The target is a type I restriction enzyme R protein N-terminal domain-containing protein from Nodularia spumigena, possibly just one domain of it: MEAIKLPIRHNEVDIIATDKHGEIILIVEAKAQKLQTKSSAISQLKSYLNTLEANSAFAMLADLQEIGIFKVNDENEFKKILSLKTVDVLKYYDAEFPVKKIFDLYFITLLEAWLRDLAYHWKSVKPPASEELATIGLLDMIKEGDTYSQNDYDK

The starting binder is a 120-residue nanobody: QVQLQESGGGLVQAGGSLRLSCAASGSTSSIKAMGWYRQAPGKEREFVAGILRIGFTFYADSVKGRFTISRDNDTVYLQMNSLKPEDTAVYYCAAGKGYNLRRGGAVDYWGQGTQVTVSS

Predicted starting complex, target first:
Amino acid sequence: MEAIKLPIRHNEVDIIATDKHGEIILIVEAKAQKLQTKSSAISQLKSYLNTLEANSAFAMLADLQEIGIFKVNDENEFKKILSLKTVDVLKYYDAEFPVKKIFDLYFITLLEAWLRDLAYHWKSVKPPASEELATIGLLDMIKEGDTYSQNDYDK
Amino acid sequence: QVQLQESGGGLVQAGGSLRLSCAASGSTSSIKAMGWYRQAPGKEREFVAGILRIGFTFYADSVKGRFTISRDNDTVYLQMNSLKPEDTAVYYCAAGKGYNLRRGGAVDYWGQGTQVTVSS
């Protein structure tokens, strides 16, 4: 019998999405604020992909202004490949999003609602940014997959 | 090969608590998710709770707020509080090489099961 030593660290990834085969396709860090600088958060996302052994997956850094999507390219560079306006996505799931105070847990909930709509169409035939996500190759991977977050583990 | 051994089942009155354990042995480095399914008499086996290797936990709606899954190395625990007669079932430890443990067809390894009986 071999004992496996698993990482005992606080998970700094807010959301993980998997494809229908259980492979990680997207990790998400969400900040309910308007980030002034993003370089530290972007570096941290790349490090999380390495830790998860998921370097072929997409990474998302979402703040109250921008949803940025990143991927390691063929030259092993971690690049932003898509930028979406957060309000244009999340107002679909809460019409008051642009005018109310948003806290981290609720921001994660809204992002999960969007990702699950992309996967299962629980609200929309064509959820926000579907064409953009299809173009970068993420939409087809999300379909029929699963979304996980730390929001719900204690409830 | 991975082997899963459950323990902690038994008889308890409604409103009571039980703690199930599942010890994994063998080639456990390939396991990315562990958790629990249950099967009541005459029903299909259903997902209860899971924990990913990275620490994320997830639950069936019917047990949220009452059950807590946790992990210590290769042993996974299910703390079951506020038990109801409808929780009566054989509970199976489950493990997967992928992260999609919610889907029974994606479970790679099953335990033998432990009976939980909740009397009214």

Numbering runs sequentially along each chain, not by an antibody scheme. The site on the target has a largely hydrophobic patch, where Val13, Ile16 and Ile24 meet the helical residues Tyr48, Thr51 and Leu52. Nearby are a strand carrying Asp146, Tyr148 and Gln150, a loop from Lys20 to Ile24, and the charged Arg9 and Glu53. All structures and effects on binding here are computed, not measured, and reflect how a structure prediction model judges the interface.

## Variant 1: G55D

The first mutation puts aspartate at Gly55 in the binder's CDR2. The starting design cannot be placed reliably on the target, so the glycine has no contacts to describe. The change is predicted to strengthen binding, and this variant becomes the current lead. Asp55 only grazes target Gln150, which hardly explains the gain; replacing a flexible glycine may steady the loop.

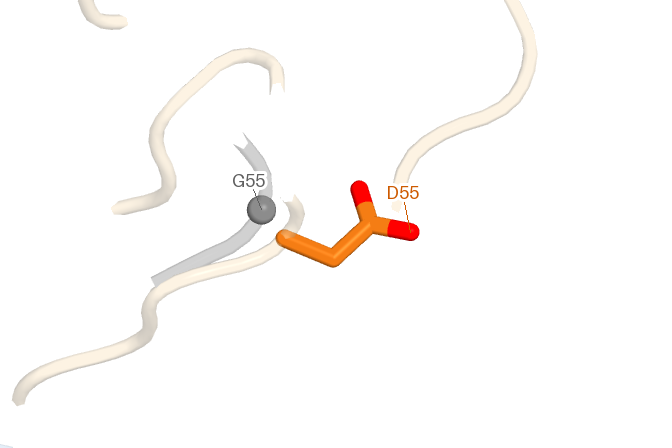
G55D, with the old binder laid onto the new pose: the old side chain is gray, the new one orange, and target residues, blue in close-ups, are too distant to draw here. Only one of the repeated predictions is pictured each time, with dashes for its possible hydrogen bonds; the discussion ignores those that don't recur across predictions.

## Variant 2: Y99W

In CDR3, Tyr99 lies against target Ile24 and Leu52 and hydrogen-bonds to the latter's backbone. Tryptophan here is predicted to weaken binding. No dependable pose emerges, but the larger ring may fit poorly between those side chains.

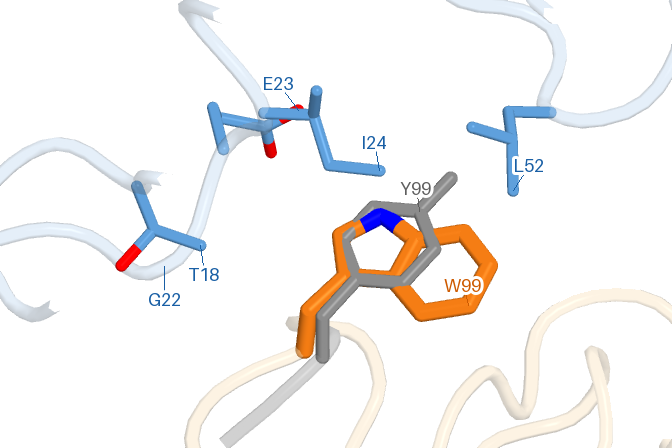
Y99W beside target Thr18, Gly22, Glu23, Ile24 and Leu52.

## Variant 3: I54F and F56T

Two CDR2 residues change together. Ile54 sits among target Val13, Tyr48, Thr51 and Leu52, while Phe56 spans target Val13, Ile15, Ile16 and Tyr148 through Gln150. The pair is predicted to weaken binding greatly, and the binder's placement becomes uncertain. Phenylalanine could crowd one spot while threonine underfills the other, though their effects cannot be separated.

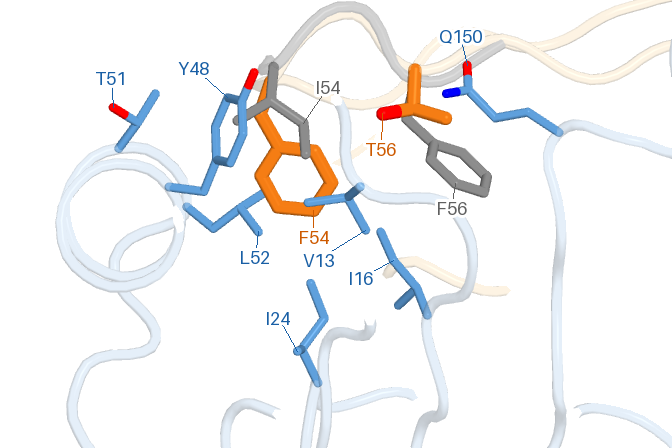
I54F and F56T laid onto the earlier pose, near target Val13, Ile16, Tyr48, Leu52 and Gln150.

## Variant 4: I54V

Valine trims one methyl group from binder Ile54, where it meets target Val13 and the helix. Modelled binding weakens. There is no reliable pose to inspect, but the loss suggests that the patch needs isoleucine's full volume.

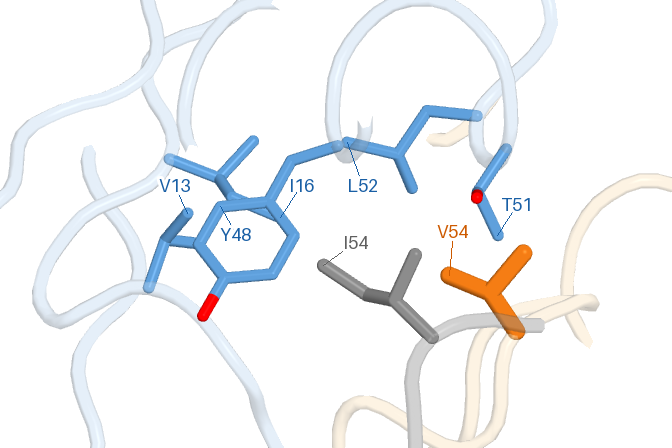
I54V among target Val13, Ile16, Tyr48, Thr51 and Leu52.

## Variant 5: I54P

The same isoleucine, on the same hydrophobic patch, becomes proline. The prediction is much weaker binding, with no settled pose. Proline probably gives up side-chain packing while also constraining the CDR2 backbone.

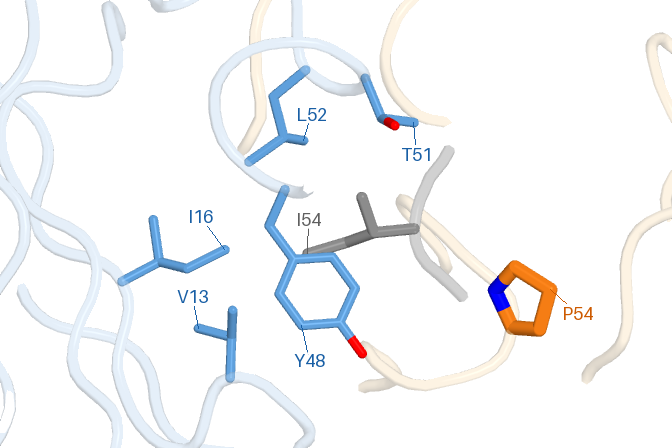
I54P laid onto the earlier pose, with target Val13, Ile16, Tyr48, Thr51 and Leu52.

## Variant 6: I54L and D55E

Leucine moves the branch point of binder Ile54 against the target helix, and glutamate lengthens binder Asp55, which skims target Gln150. Together they are predicted to weaken binding, and the new contacts cannot be assigned. Both mutations conserve chemistry, so shape or reach probably matters at one position or both.

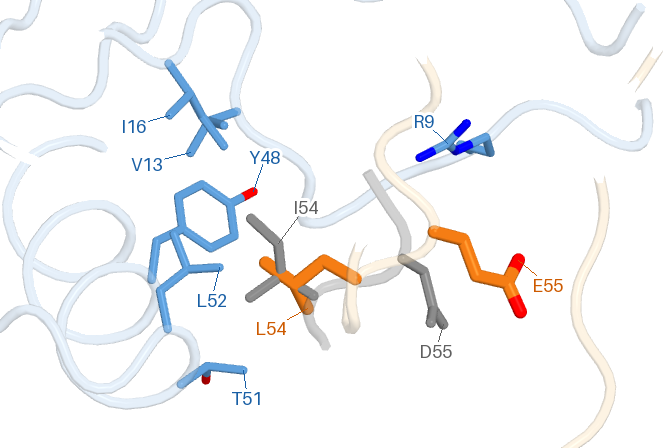
I54L and D55E near target Arg9, Val13, Tyr48 and Leu52.

## Variant 7: N100R

Asn100 in CDR3 rests on target Gly22 and hydrogen-bonds to target Tyr148. Replacing it with arginine is expected to weaken binding. The complex is too uncertain to show why, although a long, charged side chain may not fit where the compact amide does.

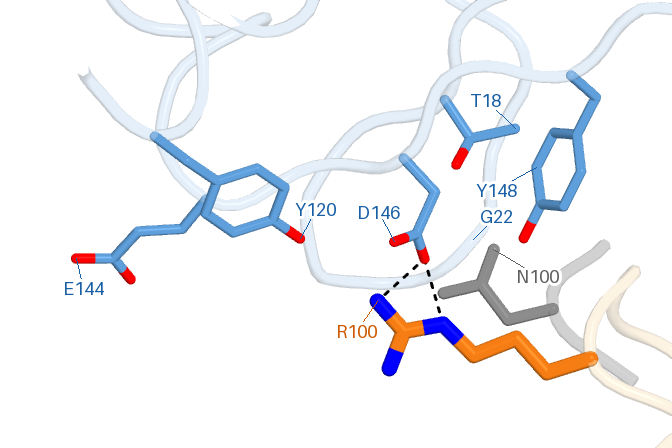
N100R with target Gly22, Tyr120, Glu144, Asp146 and Tyr148.

## Variant 8: I54T and Y59H

Threonine replaces binder Ile54 on the hydrophobic patch, and histidine replaces binder Tyr59, which just reaches target Asp152. Predicted binding weakens and no clear pose remains, so the current lead still carries only G55D. A smaller, more polar residue at 54 would plausibly pack less well, but the histidine may contribute too.

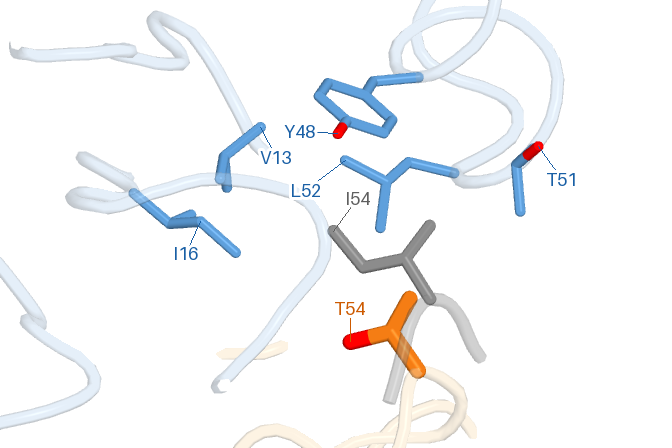
I54T facing target Val13, Ile16, Tyr48, Thr51 and Leu52.

## Variant 9: G98R and Y99F

In CDR3, Gly98, which has no consistent target contact, becomes arginine. Its neighbour Tyr99, lying on target Ile24 and Leu52 and hydrogen-bonded to the Leu52 backbone, becomes phenylalanine. This pair is predicted to strengthen binding greatly, and both mutations join the current lead.

Arg98 hydrogen-bonds to the backbone of target His21. Phe99 loses the tyrosine's hydrogen bond but keeps its packing, adds contact with target Glu23, and forms a backbone-to-backbone hydrogen bond with target Gly22. The binder's own Leu52 also now meets target Leu52. CDR3 seems to settle more closely along the target loop, though neither mutation can take the credit alone.

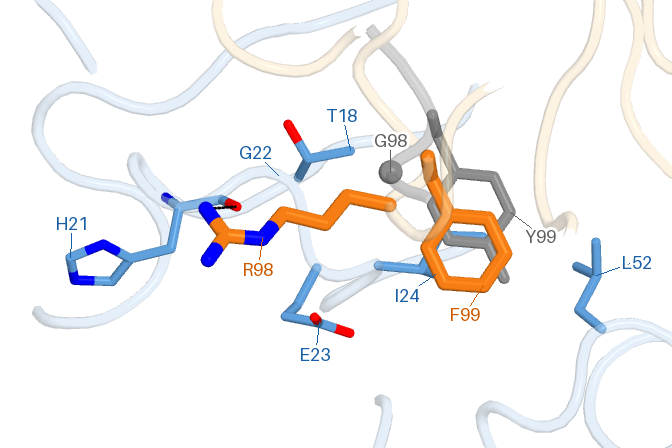
G98R and Y99F alongside target His21, Gly22, Glu23, Ile24 and Leu52.

## Variant 10: G104R

Gly104, another CDR3 glycine without a persistent target partner, becomes arginine. Computed binding strengthens, and the mutation is carried forward. Arg104 makes no lasting contact either, but binder Arg103 now lies against target Asp146, and binder Phe56 reaches target Asp14. The benefit is probably indirect, through loop shape or added positive charge near an acidic surface.

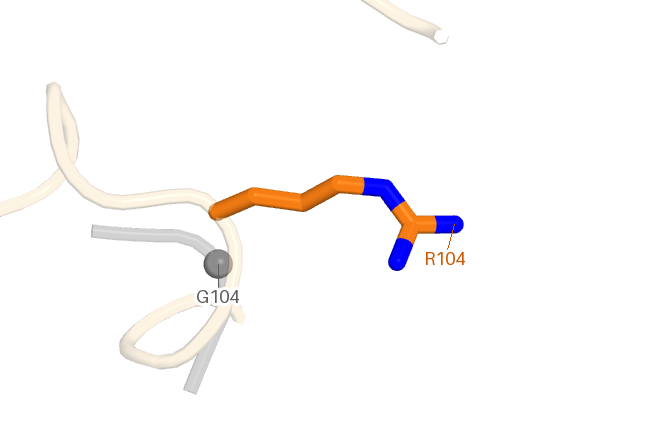
G104R, with no target residue near enough to draw.

## Variant 11: R53S and N100R

Binder Arg53, salt-bridged to target Glu53, becomes serine, while binder Asn100, still against target Gly22, becomes arginine. The combination is predicted to weaken binding sharply, leaving no trustworthy pose. Serine cannot keep the salt bridge, a likely cost, but N100R alone is unfavorable in variant 7, so the blame may be shared.

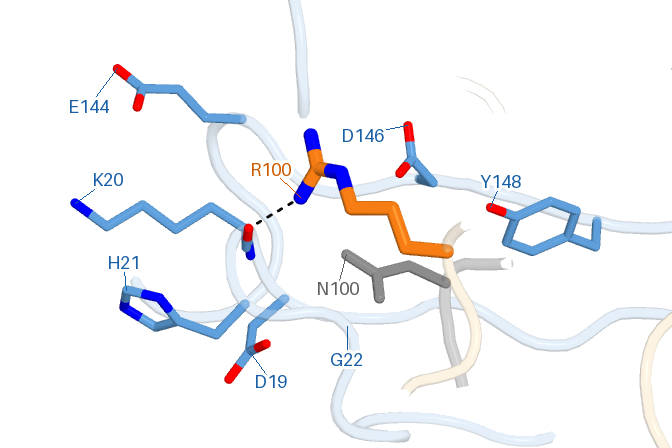
N100R near target Lys20, His21, Gly22, Glu144, Asp146 and Tyr148.

## Variant 12: F58V

Phe58 in CDR2 leans on target Tyr148. With valine in its place, predicted binding is far weaker and the binder has no well-defined position. A short, branched side chain presumably cannot reproduce the broad contact between two aromatic residues.

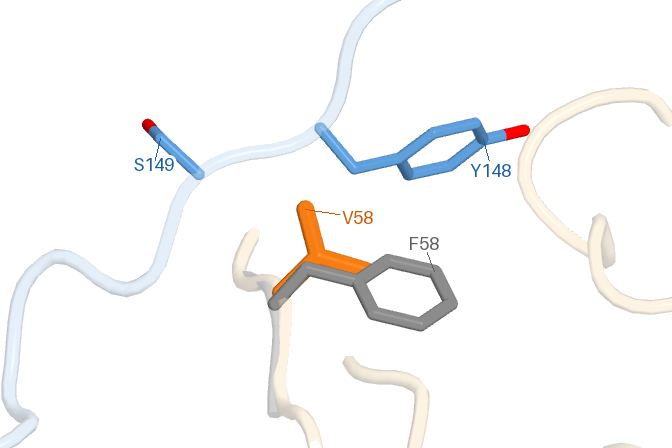
F58V laid onto the earlier pose, beside target Tyr148 and Ser149.

## Variant 13: I54P and D55G

In the current lead, Ile54 supplements its hydrophobic packing with a backbone hydrogen bond to target Asn11, and Asp55 now forms a salt bridge with target Arg9. Changing them to proline and glycine is predicted to weaken binding.

The pose shifts. Pro54 retains only target Leu52, and Gly55 merely brushes target Leu6 and Gln150. Binder Thr57 loses its backbone hydrogen bond to target Gln150, and binder Leu52 moves from target Leu52 to Tyr148. In CDR3, Phe99 leaves target Glu23 and gains a backbone hydrogen bond to target Tyr148, while Arg103 bonds to the backbone of target Lys20. These additions apparently do not repay what CDR2 loses.

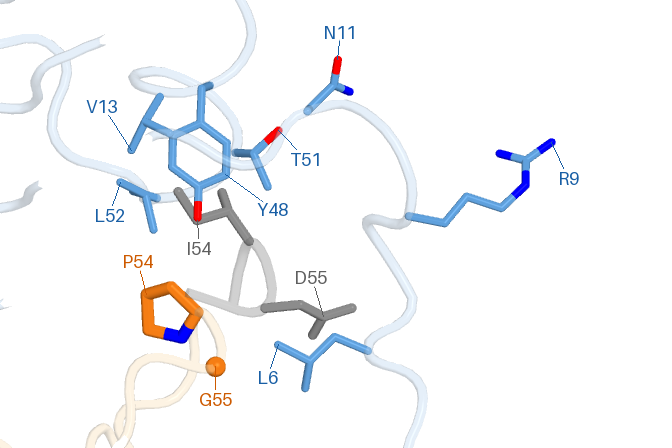
I54P and D55G with target Leu6, Arg9, Asn11, Val13, Tyr48 and Leu52.

## Variant 14: F58V and L101V

Two binder residues at target Tyr148 become valine: Phe58, which packs against it, and Leu101, which touches it lightly. Binding is predicted to weaken severely, with no credible pose. F58V alone already causes a large loss, so the effect of L101V is unclear.

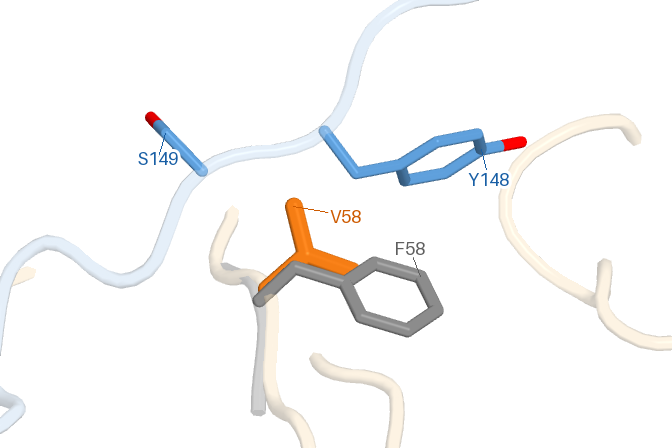
F58V from this double mutant, laid onto the earlier pose near target Tyr148 and Ser149.

## Variant 15: F56S

Serine replaces binder Phe56, whose contacts run across target Val13 to Ile16 and Tyr148 to Gln150. A large drop in predicted binding follows, and the pose becomes unreliable. The ring probably bridges these two target segments in a way that a small polar group cannot, consistent with variant 3.

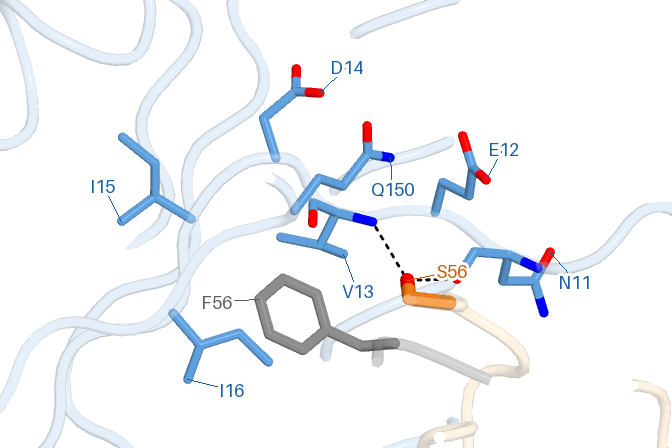
F56S beside target Val13, Asp14, Ile15, Ile16 and Gln150.

## What this target wants

The best design overall is variant 10, carrying G55D, G98R, Y99F and G104R: QVQLQESGGGLVQAGGSLRLSCAASGSTSSIKAMGWYRQAPGKEREFVAGILRIDFTFYADSVKGRFTISRDNDTVYLQMNSLKPEDTAVYYCAAGKRFNLRRRGAVDYWGQGTQVTVSS

It is predicted to bind far more strongly than the starting nanobody, with moderate confidence in the modelled interface.

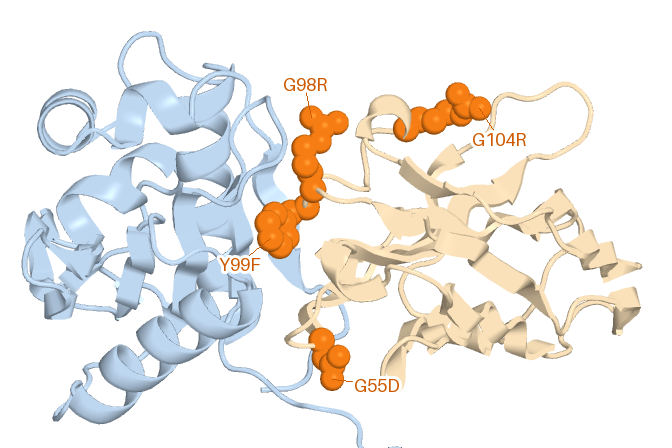
The final complex, with the target pale blue, the binder pale orange and the side chains that differ from the start as orange spheres.

The predictions favor a hydrophobic core supplied by CDR2: isoleucine at 54 against target Val13 and the helix, phenylalanine at 56 across the two strands, and phenylalanine at 58 on target Tyr148. Complementary charges surround it, with binder Lys32 and Arg53 at target Glu53, binder Asp55 at target Arg9, and binder Arg103 at target Asp146, although no variant isolates these salt bridges.

In CDR3, they favor Arg98 together with Phe99 along the target's His21 to Ile24 loop, asparagine over arginine at 100, and arginine over glycine at 104 despite its lack of a direct partner.

They argue against shrinking the binder's rings at 56 and 58, putting tryptophan at 99, or replacing Ile54. Every variant that alters that isoleucine, even by one methyl group, is predicted to weaken binding.